User: The target is a histidine kinase from a Planctomycetota bacterium, possibly one domain of it, and the binder is a nanobody. Residues are numbered straight along each chain.

Target sequence: MKRQTDAHLEALKQELRVTINELNLLHHPVYPGDPKRIREMELMVAELRQAIGERRALLNAPAPSTPHPG

Starting nanobody, the first template: QVQLQESGGGLVQAGGSLTLSCAVSGLTSSIGSIGWFRQAPGKEREFVAAIYWDRPSTYYTDSVKGRFTISRDNAKNTVFLQMNSLKPEDTAVYYCAASKSFTLQRIRRPSDIDYWGQGTQVTVSS

A model of the two together, with the target as the first chain:
Amino acid sequence: MKRQTDAHLEALKQELRVTINELNLLHHPVYPGDPKRIREMELMVAELRQAIGERRALLNAPAPSTPHPG
Amino acid sequence: QVQLQESGGGLVQAGGSLTLSCAVSGLTSSIGSIGWFRQAPGKEREFVAAIYWDRPSTYYTDSVKGRFTISRDNAKNTVFLQMNSLKPEDTAVYYCAASKSFTLQRIRRPSDIDYWGQGTQVTVSS
Repeated sequence: MKRQTDAHLEALKQELRVTINELNLLHHPVYPGDPKRIREMELMVAELRQAIGERRALLNAPAPSTPHPG
Repeated sequence: QVQLQESGGGLVQAGGSLTLSCAVSGLTSSIGSIGWFRQAPGKEREFVAAIYWDRPSTYYTDSVKGRFTISRDNAKNTVFLQMNSLKPEDTAVYYCAASKSFTLQRIRRPSDIDYWGQGTQVTVSS
């Protein structure tokens, strides 16, 4: 089943991808990044995941007026 | 490639109201969030309020909650800051600021701002 998308959703997904990549670099087992920066990046990931979920719900929402438009 | 132009600053008595405007031009599709900072004499720029470019959520620093309202006119690419119940401590240069990021974590930090306006002076007399 194909999900609907738009330029805004793709921009959110792009920022999430970049943020996750940066966070992964900070989770080095020998040279870990600054804990404050890691926490900030984790908050950004959570915020972006929620925004993506909300955007997907809006794009897939049915019309509010009638369930049988035809 | 994005330009921000503030207007609406001025002198107002304590308890008064003022509306700031920020006209946004250029490649607006690159903006994820937009908001306002202020800088009082001898202090660092501090976050005031922000709105996401693509959704209605707004955020305010504690000292302005209930007094200031940020809003956006999508048709004109303009962001507003309505300031009510002004206090002398609100005196500052107010800057429109935009980030490419869709996150509050970046728009609240001056070092993460991608575009700045030139500033507009607000002076609140006691």

The structures are computed, not measured, and so is each effect on binding, which rests on how a structure prediction model rated the interface. If you tried F102L and R106N together in the binder, what outcome for binding would you anticipate?

Expert: Both positions are in CDR3. Phe102 sits against the target's His8, Ala11 and Leu12, and its backbone hydrogen-bonds to Glu15. Arg106 forms a salt bridge with the target's Glu22 and touches Met44, though Arg37, a like charge, is close by. A decline is predicted, so the template stays. The model offers no arrangement reliable enough to read new contacts from. One likely factor is that Asn106 has no charge to offer Glu22.

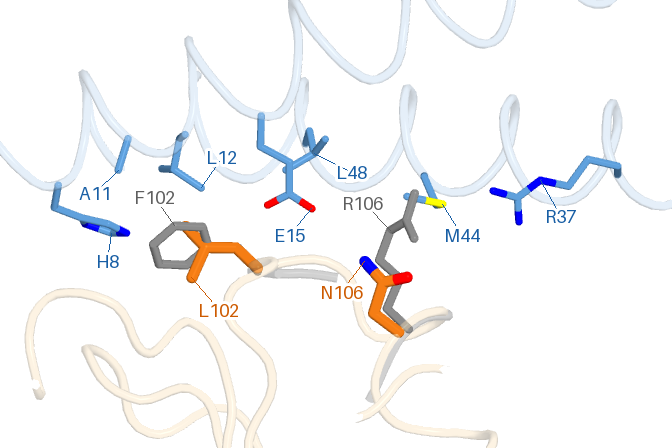
Close-up of F102L and R106N laid onto the earlier design's pose, near the target's His8, Ala11, Leu12, Glu15, Arg37 and Met44; old side chains are gray, new ones orange and target residues blue. The close-ups each come from a single predicted structure, whose polar contacts are dashed; only those that persist from model to model count as bonds in the text.

User: Would R55W with S101N help or hurt the interaction with the target?

Expert: In CDR2, the binder's Arg55 only grazes the target's His8 and Ala51. In CDR3, Ser101 hydrogen-bonds to Glu15. Hurt, by the prediction, and the template is unchanged. The variant's binding arrangement is too uncertain to show what Trp55 or Asn101 would touch, so the contacts don't explain the result.

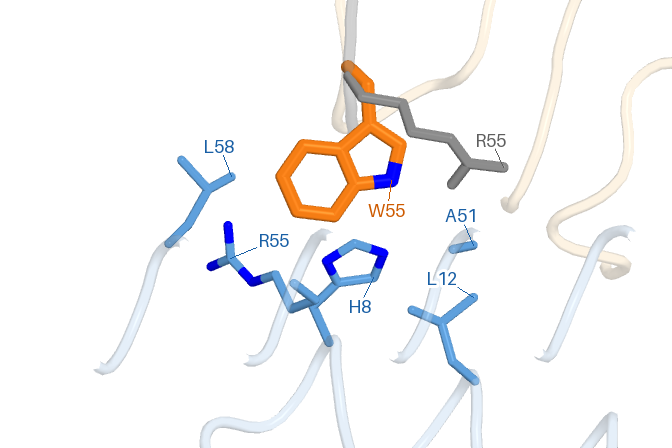
Close-up of R55W laid onto the earlier design's pose, with the target's His8, Leu12, Ala51, Arg55 and Leu58.

User: Is the interaction with the target likely to be reinforced by F102V plus I107F?

Expert: Phe102 has the contacts already described, with His8, Ala11, Leu12 and Glu15. Ile107, also in CDR3, has no steady contact with the target. No, the interaction is likely undermined, according to the prediction, and the template stands. No trustworthy pose emerges. Val102 is smaller than Phe and has no ring, so it probably covers less of the target's surface, but the part played by Phe107 can't be separated out.

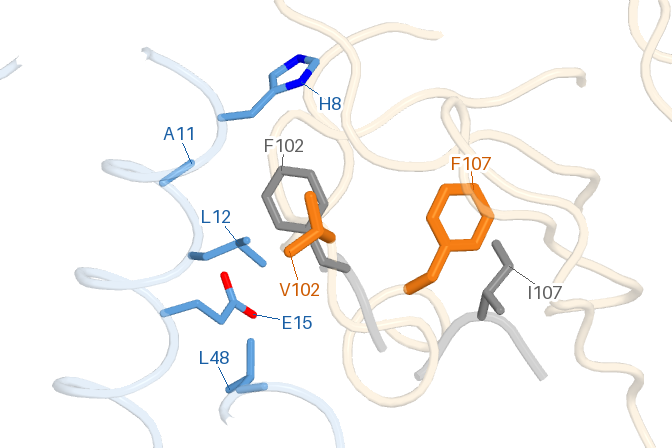
Close-up of F102V and I107F beside the target's His8, Ala11, Leu12, Glu15 and Leu48.

User: In your view, is the F102L and Q105L variant a gain or a loss for binding?

Expert: Phe102 is as before, and Gln105 in CDR3 lies against the target's Leu43 and Met44. Seemingly a loss, on the model's prediction, so the template is kept. The pose is again too unsure to read. Leu105 should suit greasy neighbors such as Leu43 and Met44, so nothing here shows which mutation does the harm.

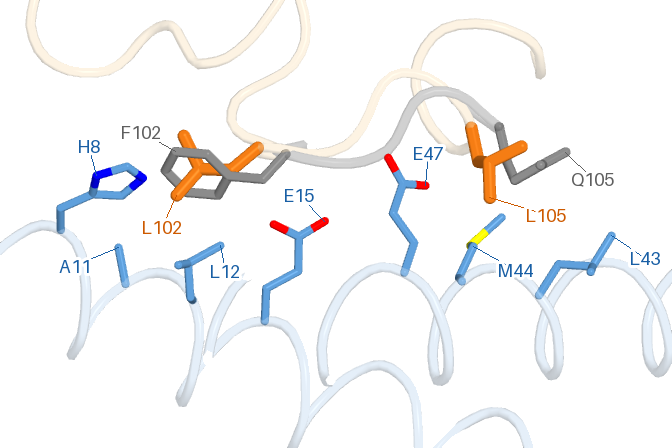
Close-up of F102L and Q105L, with the target's His8, Ala11, Leu12, Glu15, Leu43, Met44 and Glu47.

User: Suppose position 105 becomes glycine instead: F102L with Q105G. What outcome would you anticipate?

Expert: The old residues are the same two, Phe102 on His8, Ala11 and Leu12, and Gln105 on Leu43 and Met44. A decline is predicted, and the template remains. No dependable contacts can be listed for the variant. Glycine has no side chain to cover Leu43 and Met44, which may contribute.

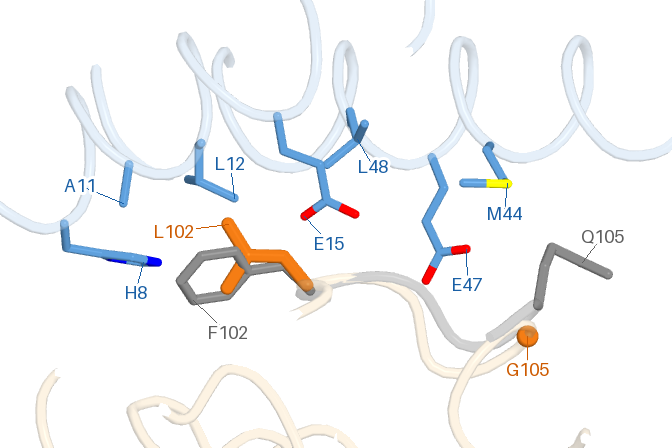
Close-up of F102L and Q105G laid onto the earlier design's pose, with the target's His8, Ala11, Leu12, Glu15, Met44, Glu47 and Leu48.

User: Would S33T and T103S help or hurt?

Expert: Ser33, in CDR1, has no steady contact with the target. Thr103, in CDR3, rests on the target's Met44, Glu47 and Leu48. Help, and by a large margin, in the prediction; this variant becomes the template. Ser103 now hydrogen-bonds to Glu47, while Thr33 still touches nothing steadily. Elsewhere, the binder's Arg55 gains a salt bridge with Glu54 and contact with Ala51, and Arg106 gains a salt bridge with Glu15. These added pairings of opposite charge plausibly account for much of the gain, though the two mutations aren't separated.

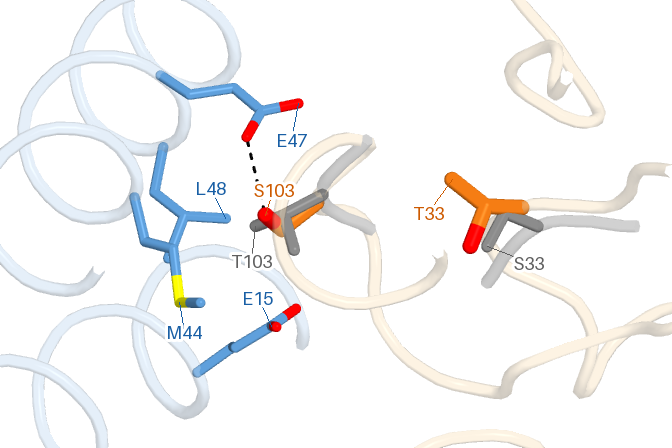
Close-up of T103S and S33T, with the target's Glu15, Met44, Glu47 and Leu48.

User: On that new template, is the interaction likely to be reinforced by Y52D and S103H?

Expert: Tyr52 in CDR2 and Ser103 in CDR3 each hydrogen-bond to the target's Glu47. No, likely badly undermined, the model predicts, so the template holds. The new side chains have no pose worth trusting. Asp52 would bring a negative charge toward the negative Glu47, a probable source of repulsion.

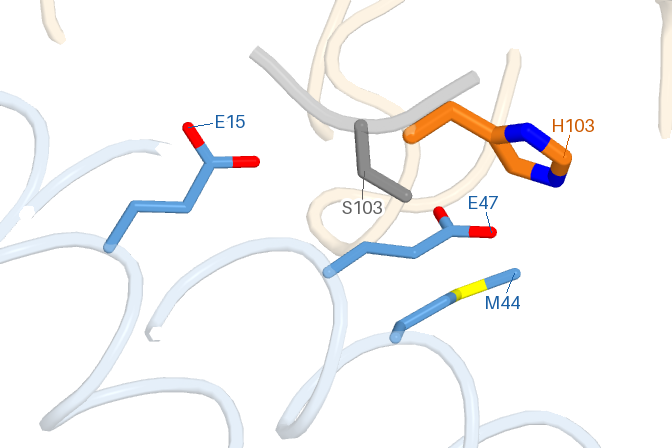
Close-up of S103H, with the target's Glu15, Met44 and Glu47.

User: Is the S29D and Q105L variant a gain or a loss for binding?

Expert: Ser29, in CDR1, makes no steady contact. Gln105 touches the target's Leu43 and Met44, and its backbone now hydrogen-bonds to Glu47. Seemingly a gain, a clear one in the prediction, and the variant becomes the template. Leu105 keeps Leu43 and Met44 but not the backbone hydrogen bond; Asp29 touches nothing steadily, and Tyr52 adds contact with Glu47. A greasy side chain probably suits Leu43 and Met44 better than a polar one, though Asp29 came along with it.

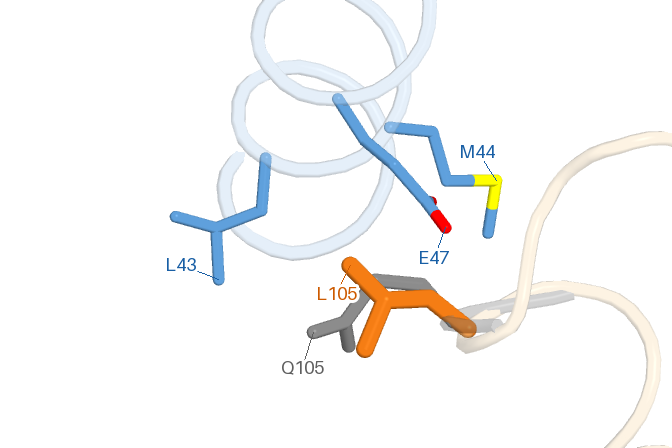
Close-up of Q105L, with the target's Leu43, Met44 and Glu47.

User: If you tried Y52L and S101D in the binder, what would you anticipate?

Expert: Tyr52 hydrogen-bonds to the target's Glu47 and lies against it; Ser101 hydrogen-bonds to Glu15. A steep decline is predicted, and the template stays put. The model settles on no convincing pose. Asp101 would place a negative charge near the negative Glu15, which is likely unfavorable.

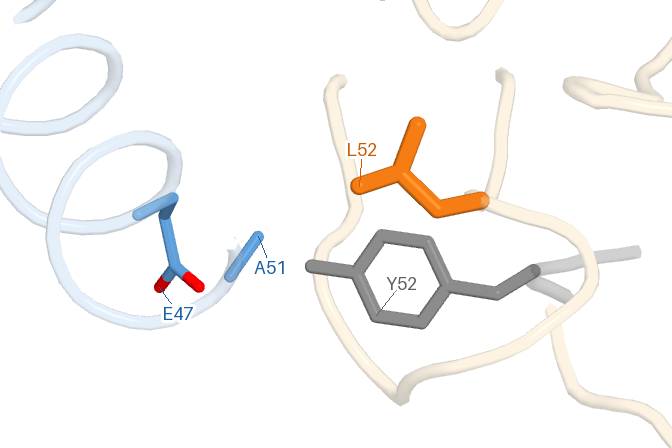
Close-up of Y52L, with the target's Glu47 and Ala51.

User: Would Y52N with D112E help or hurt?

Expert: Tyr52 has the same two interactions with Glu47. Asp112, in CDR3, has no steady contact. Help, plainly, by the prediction, so this variant is the new template. Yet Asn52 makes no steady contact, nor does Glu112, and the binder's Asp54 loses its hydrogen bond to His8. The contacts don't explain the improvement.

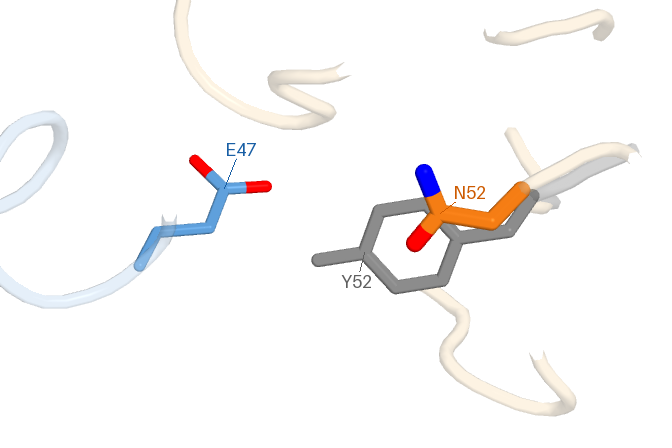
Close-up of Y52N, with the target's Glu47.

User: Is the interaction likely to be reinforced by R55K and R106P?

Expert: Arg55 touches the target's Ala51 and forms a salt bridge with Glu54. Arg106 now has salt bridges with Glu15 and Glu22, a hydrogen bond to Thr19 and contact with Met44. No, likely strongly undermined, in the model's prediction, and the template is retained. Lys55 keeps the Glu54 salt bridge but loses Ala51. Pro106 keeps only Met44, although Ser103 also gains contact there. Proline carries no charge to answer the two glutamates, a likely cause.

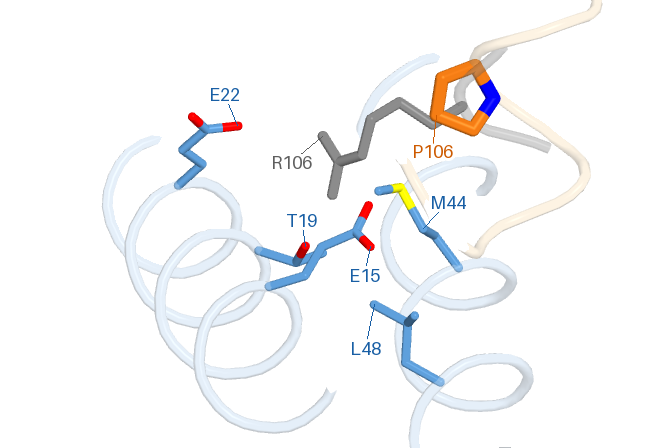
Close-up of R106P, with the target's Glu15, Thr19, Glu22, Met44 and Leu48.

User: Is the S101I and R108K variant a gain or a loss?

Expert: Ser101 hydrogen-bonds to the target's Glu15, and Arg108, also in CDR3, only brushes Glu40. Seemingly a loss, and a heavy one as predicted; the template doesn't change. Ile101 lies against Glu15 without that hydrogen bond, and Lys108 still only brushes Glu40. Arg106 loses its salt bridge with Glu15 and Asp54 its contact with His8, while Ser103's backbone gains a hydrogen bond to Glu15. Ile's greasy side chain is probably a poor match for a charged glutamate.

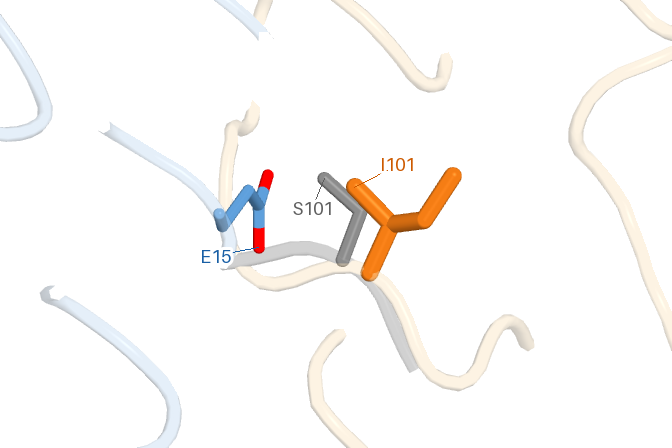
Close-up of S101I, with the target's Glu15.

User: What would you anticipate from R55N and F102L?

Expert: Arg55 has Ala51 and its salt bridge with Glu54; Phe102 has His8, Ala11, Leu12 and the backbone hydrogen bond to Glu15. A decline is predicted, leaving the template in place. Leu102 keeps every one of Phe102's listed contacts, whereas Asn55 merely grazes Glu54. Losing the positive charge at 55 is the likelier reason, but not a proven one.

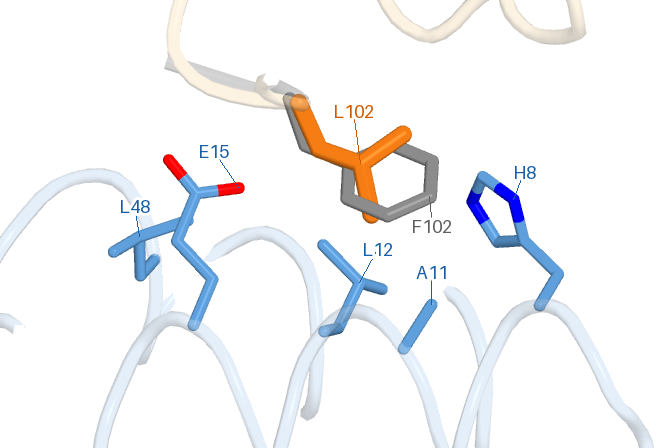
Close-up of F102L, with the target's His8, Ala11, Leu12, Glu15 and Leu48.

User: Would L105P and R109W help or hurt?

Expert: Leu105 covers the target's Leu43, Met44 and Glu47. Arg109, in CDR3, forms a salt bridge with Glu40 and lies against Arg37 despite the like charge. Hurt, severely, according to the prediction, and the template survives. There is no pose firm enough to describe. Trp109 has no positive charge to pair with Glu40, which may matter.

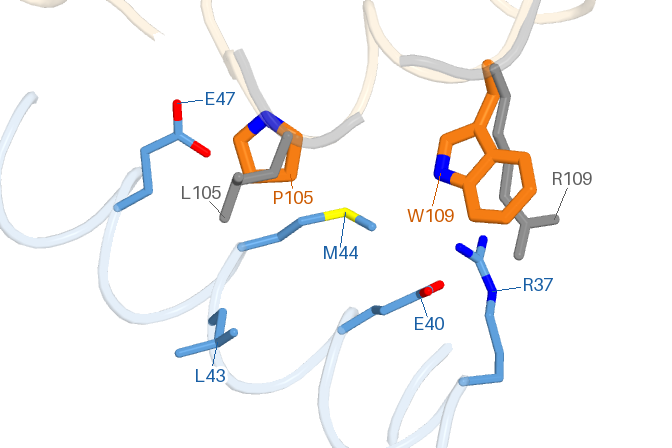
Close-up of L105P and R109W laid onto the earlier design's pose, with the target's Arg37, Glu40, Leu43, Met44 and Glu47.

User: Is the interaction likely to be reinforced by F102L and S103T?

Expert: Phe102's contacts are unchanged, and Ser103 hydrogen-bonds to Glu47. No, likely much weakened, the model predicts; the template remains. Leu102 loses His8 but keeps Ala11, Leu12 and the backbone bond to Glu15. Thr103 hydrogen-bonds to Glu15 through both backbone and side chain and touches Met44, Glu47 and Leu48. Meanwhile Asp54 loses His8 and Leu105 loses Met44. Thr103 gains contacts of its own, so the size of the drop isn't readily explained.

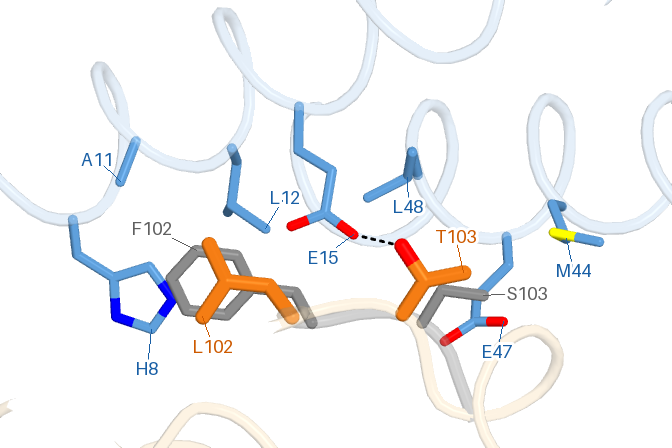
Close-up of F102L and S103T, with the target's His8, Ala11, Leu12, Glu15, Met44, Glu47 and Leu48.

User: Is the L105Y and R106Y variant a gain or a loss?

Expert: Leu105 lies on Leu43, Met44 and Glu47; Arg106 has Glu15, Glu22, Thr19 and Met44. Seemingly a loss, a large one in the prediction, so the template is kept. Tyr105 holds the same three contacts, but Tyr106 retains only Met44. The missing positive charge at 106 is the probable reason.

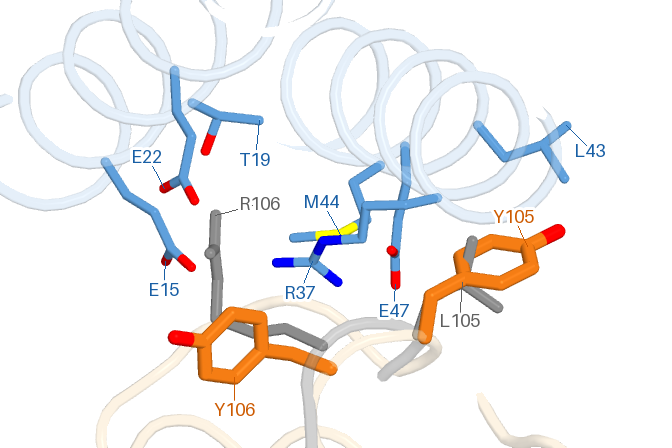
Close-up of L105Y and R106Y, with the target's Glu15, Thr19, Glu22, Arg37, Leu43, Met44 and Glu47.

User: And F102W with R106F: what outcome would you anticipate?

Expert: The old residues are Phe102, on His8, Ala11, Leu12 and Glu15, and Arg106 with its two salt bridges. A sharp decline is predicted, and the template is unchanged. The pose is too doubtful to interpret. Phe106, like the other uncharged replacements there, can't pair with Glu15 or Glu22; the effect of Trp102 remains unclear.

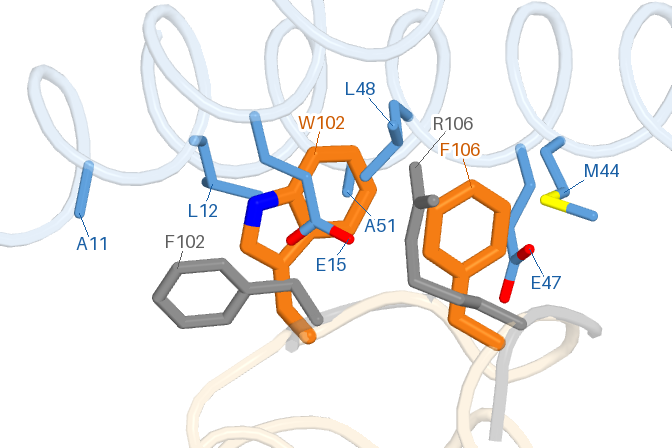
Close-up of F102W and R106F laid onto the earlier design's pose, with the target's Ala11, Leu12, Glu15, Met44, Glu47, Leu48 and Ala51.

User: Which design is best overall?

Expert: The template that gained Y52N and D112E, which also carries S33T, T103S, S29D and Q105L. It is predicted to bind far better than the starting nanobody.

Best design: QVQLQESGGGLVQAGGSLTLSCAVSGLTDSIGTIGWFRQAPGKEREFVAAINWDRPSTYYTDSVKGRFTISRDNAKNTVFLQMNSLKPEDTAVYYCAASKSFSLLRIRRPSEIDYWGQGTQVTVSS

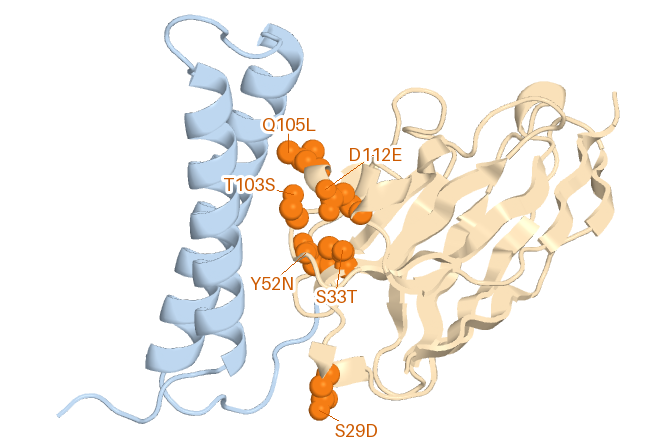
The whole final complex, with the target pale blue, the binder pale orange and the side chains that differ from the start shown as orange spheres.

User: What does this target want from a binder?

Expert: The predictions favor a CDR3 that matches a helical surface where greasy patches alternate with glutamates. Mutations always came in pairs, so each lesson is tentative.

Position 106 favors arginine, facing Glu15 and Glu22: Asn, Pro, Tyr and Phe all appear in declines. Arg55 plays a similar part beside Glu54 and Ala51, and Trp, Lys and Asn all accompany losses. Arg109 pairs with Glu40, but its only replacement, Trp, came with L105P.

Small, polar serine is favored at 101, near Glu15, and at 103, near Glu47. Position 102 favors Phe against His8, Ala11 and Leu12; Leu, Val and Trp each coincide with declines, though Leu can keep the same contacts. At 105, Leu suits Leu43 and Met44 in the best design, but it also appears in an early decline alongside F102L.

Asn52 belongs to the best design without a contact to explain it, and positions 29, 33 and 112 touch nothing steadily, so their value is unknown. What to avoid is removing the arginines' positive charge, or placing new acidic side chains near the target's glutamates.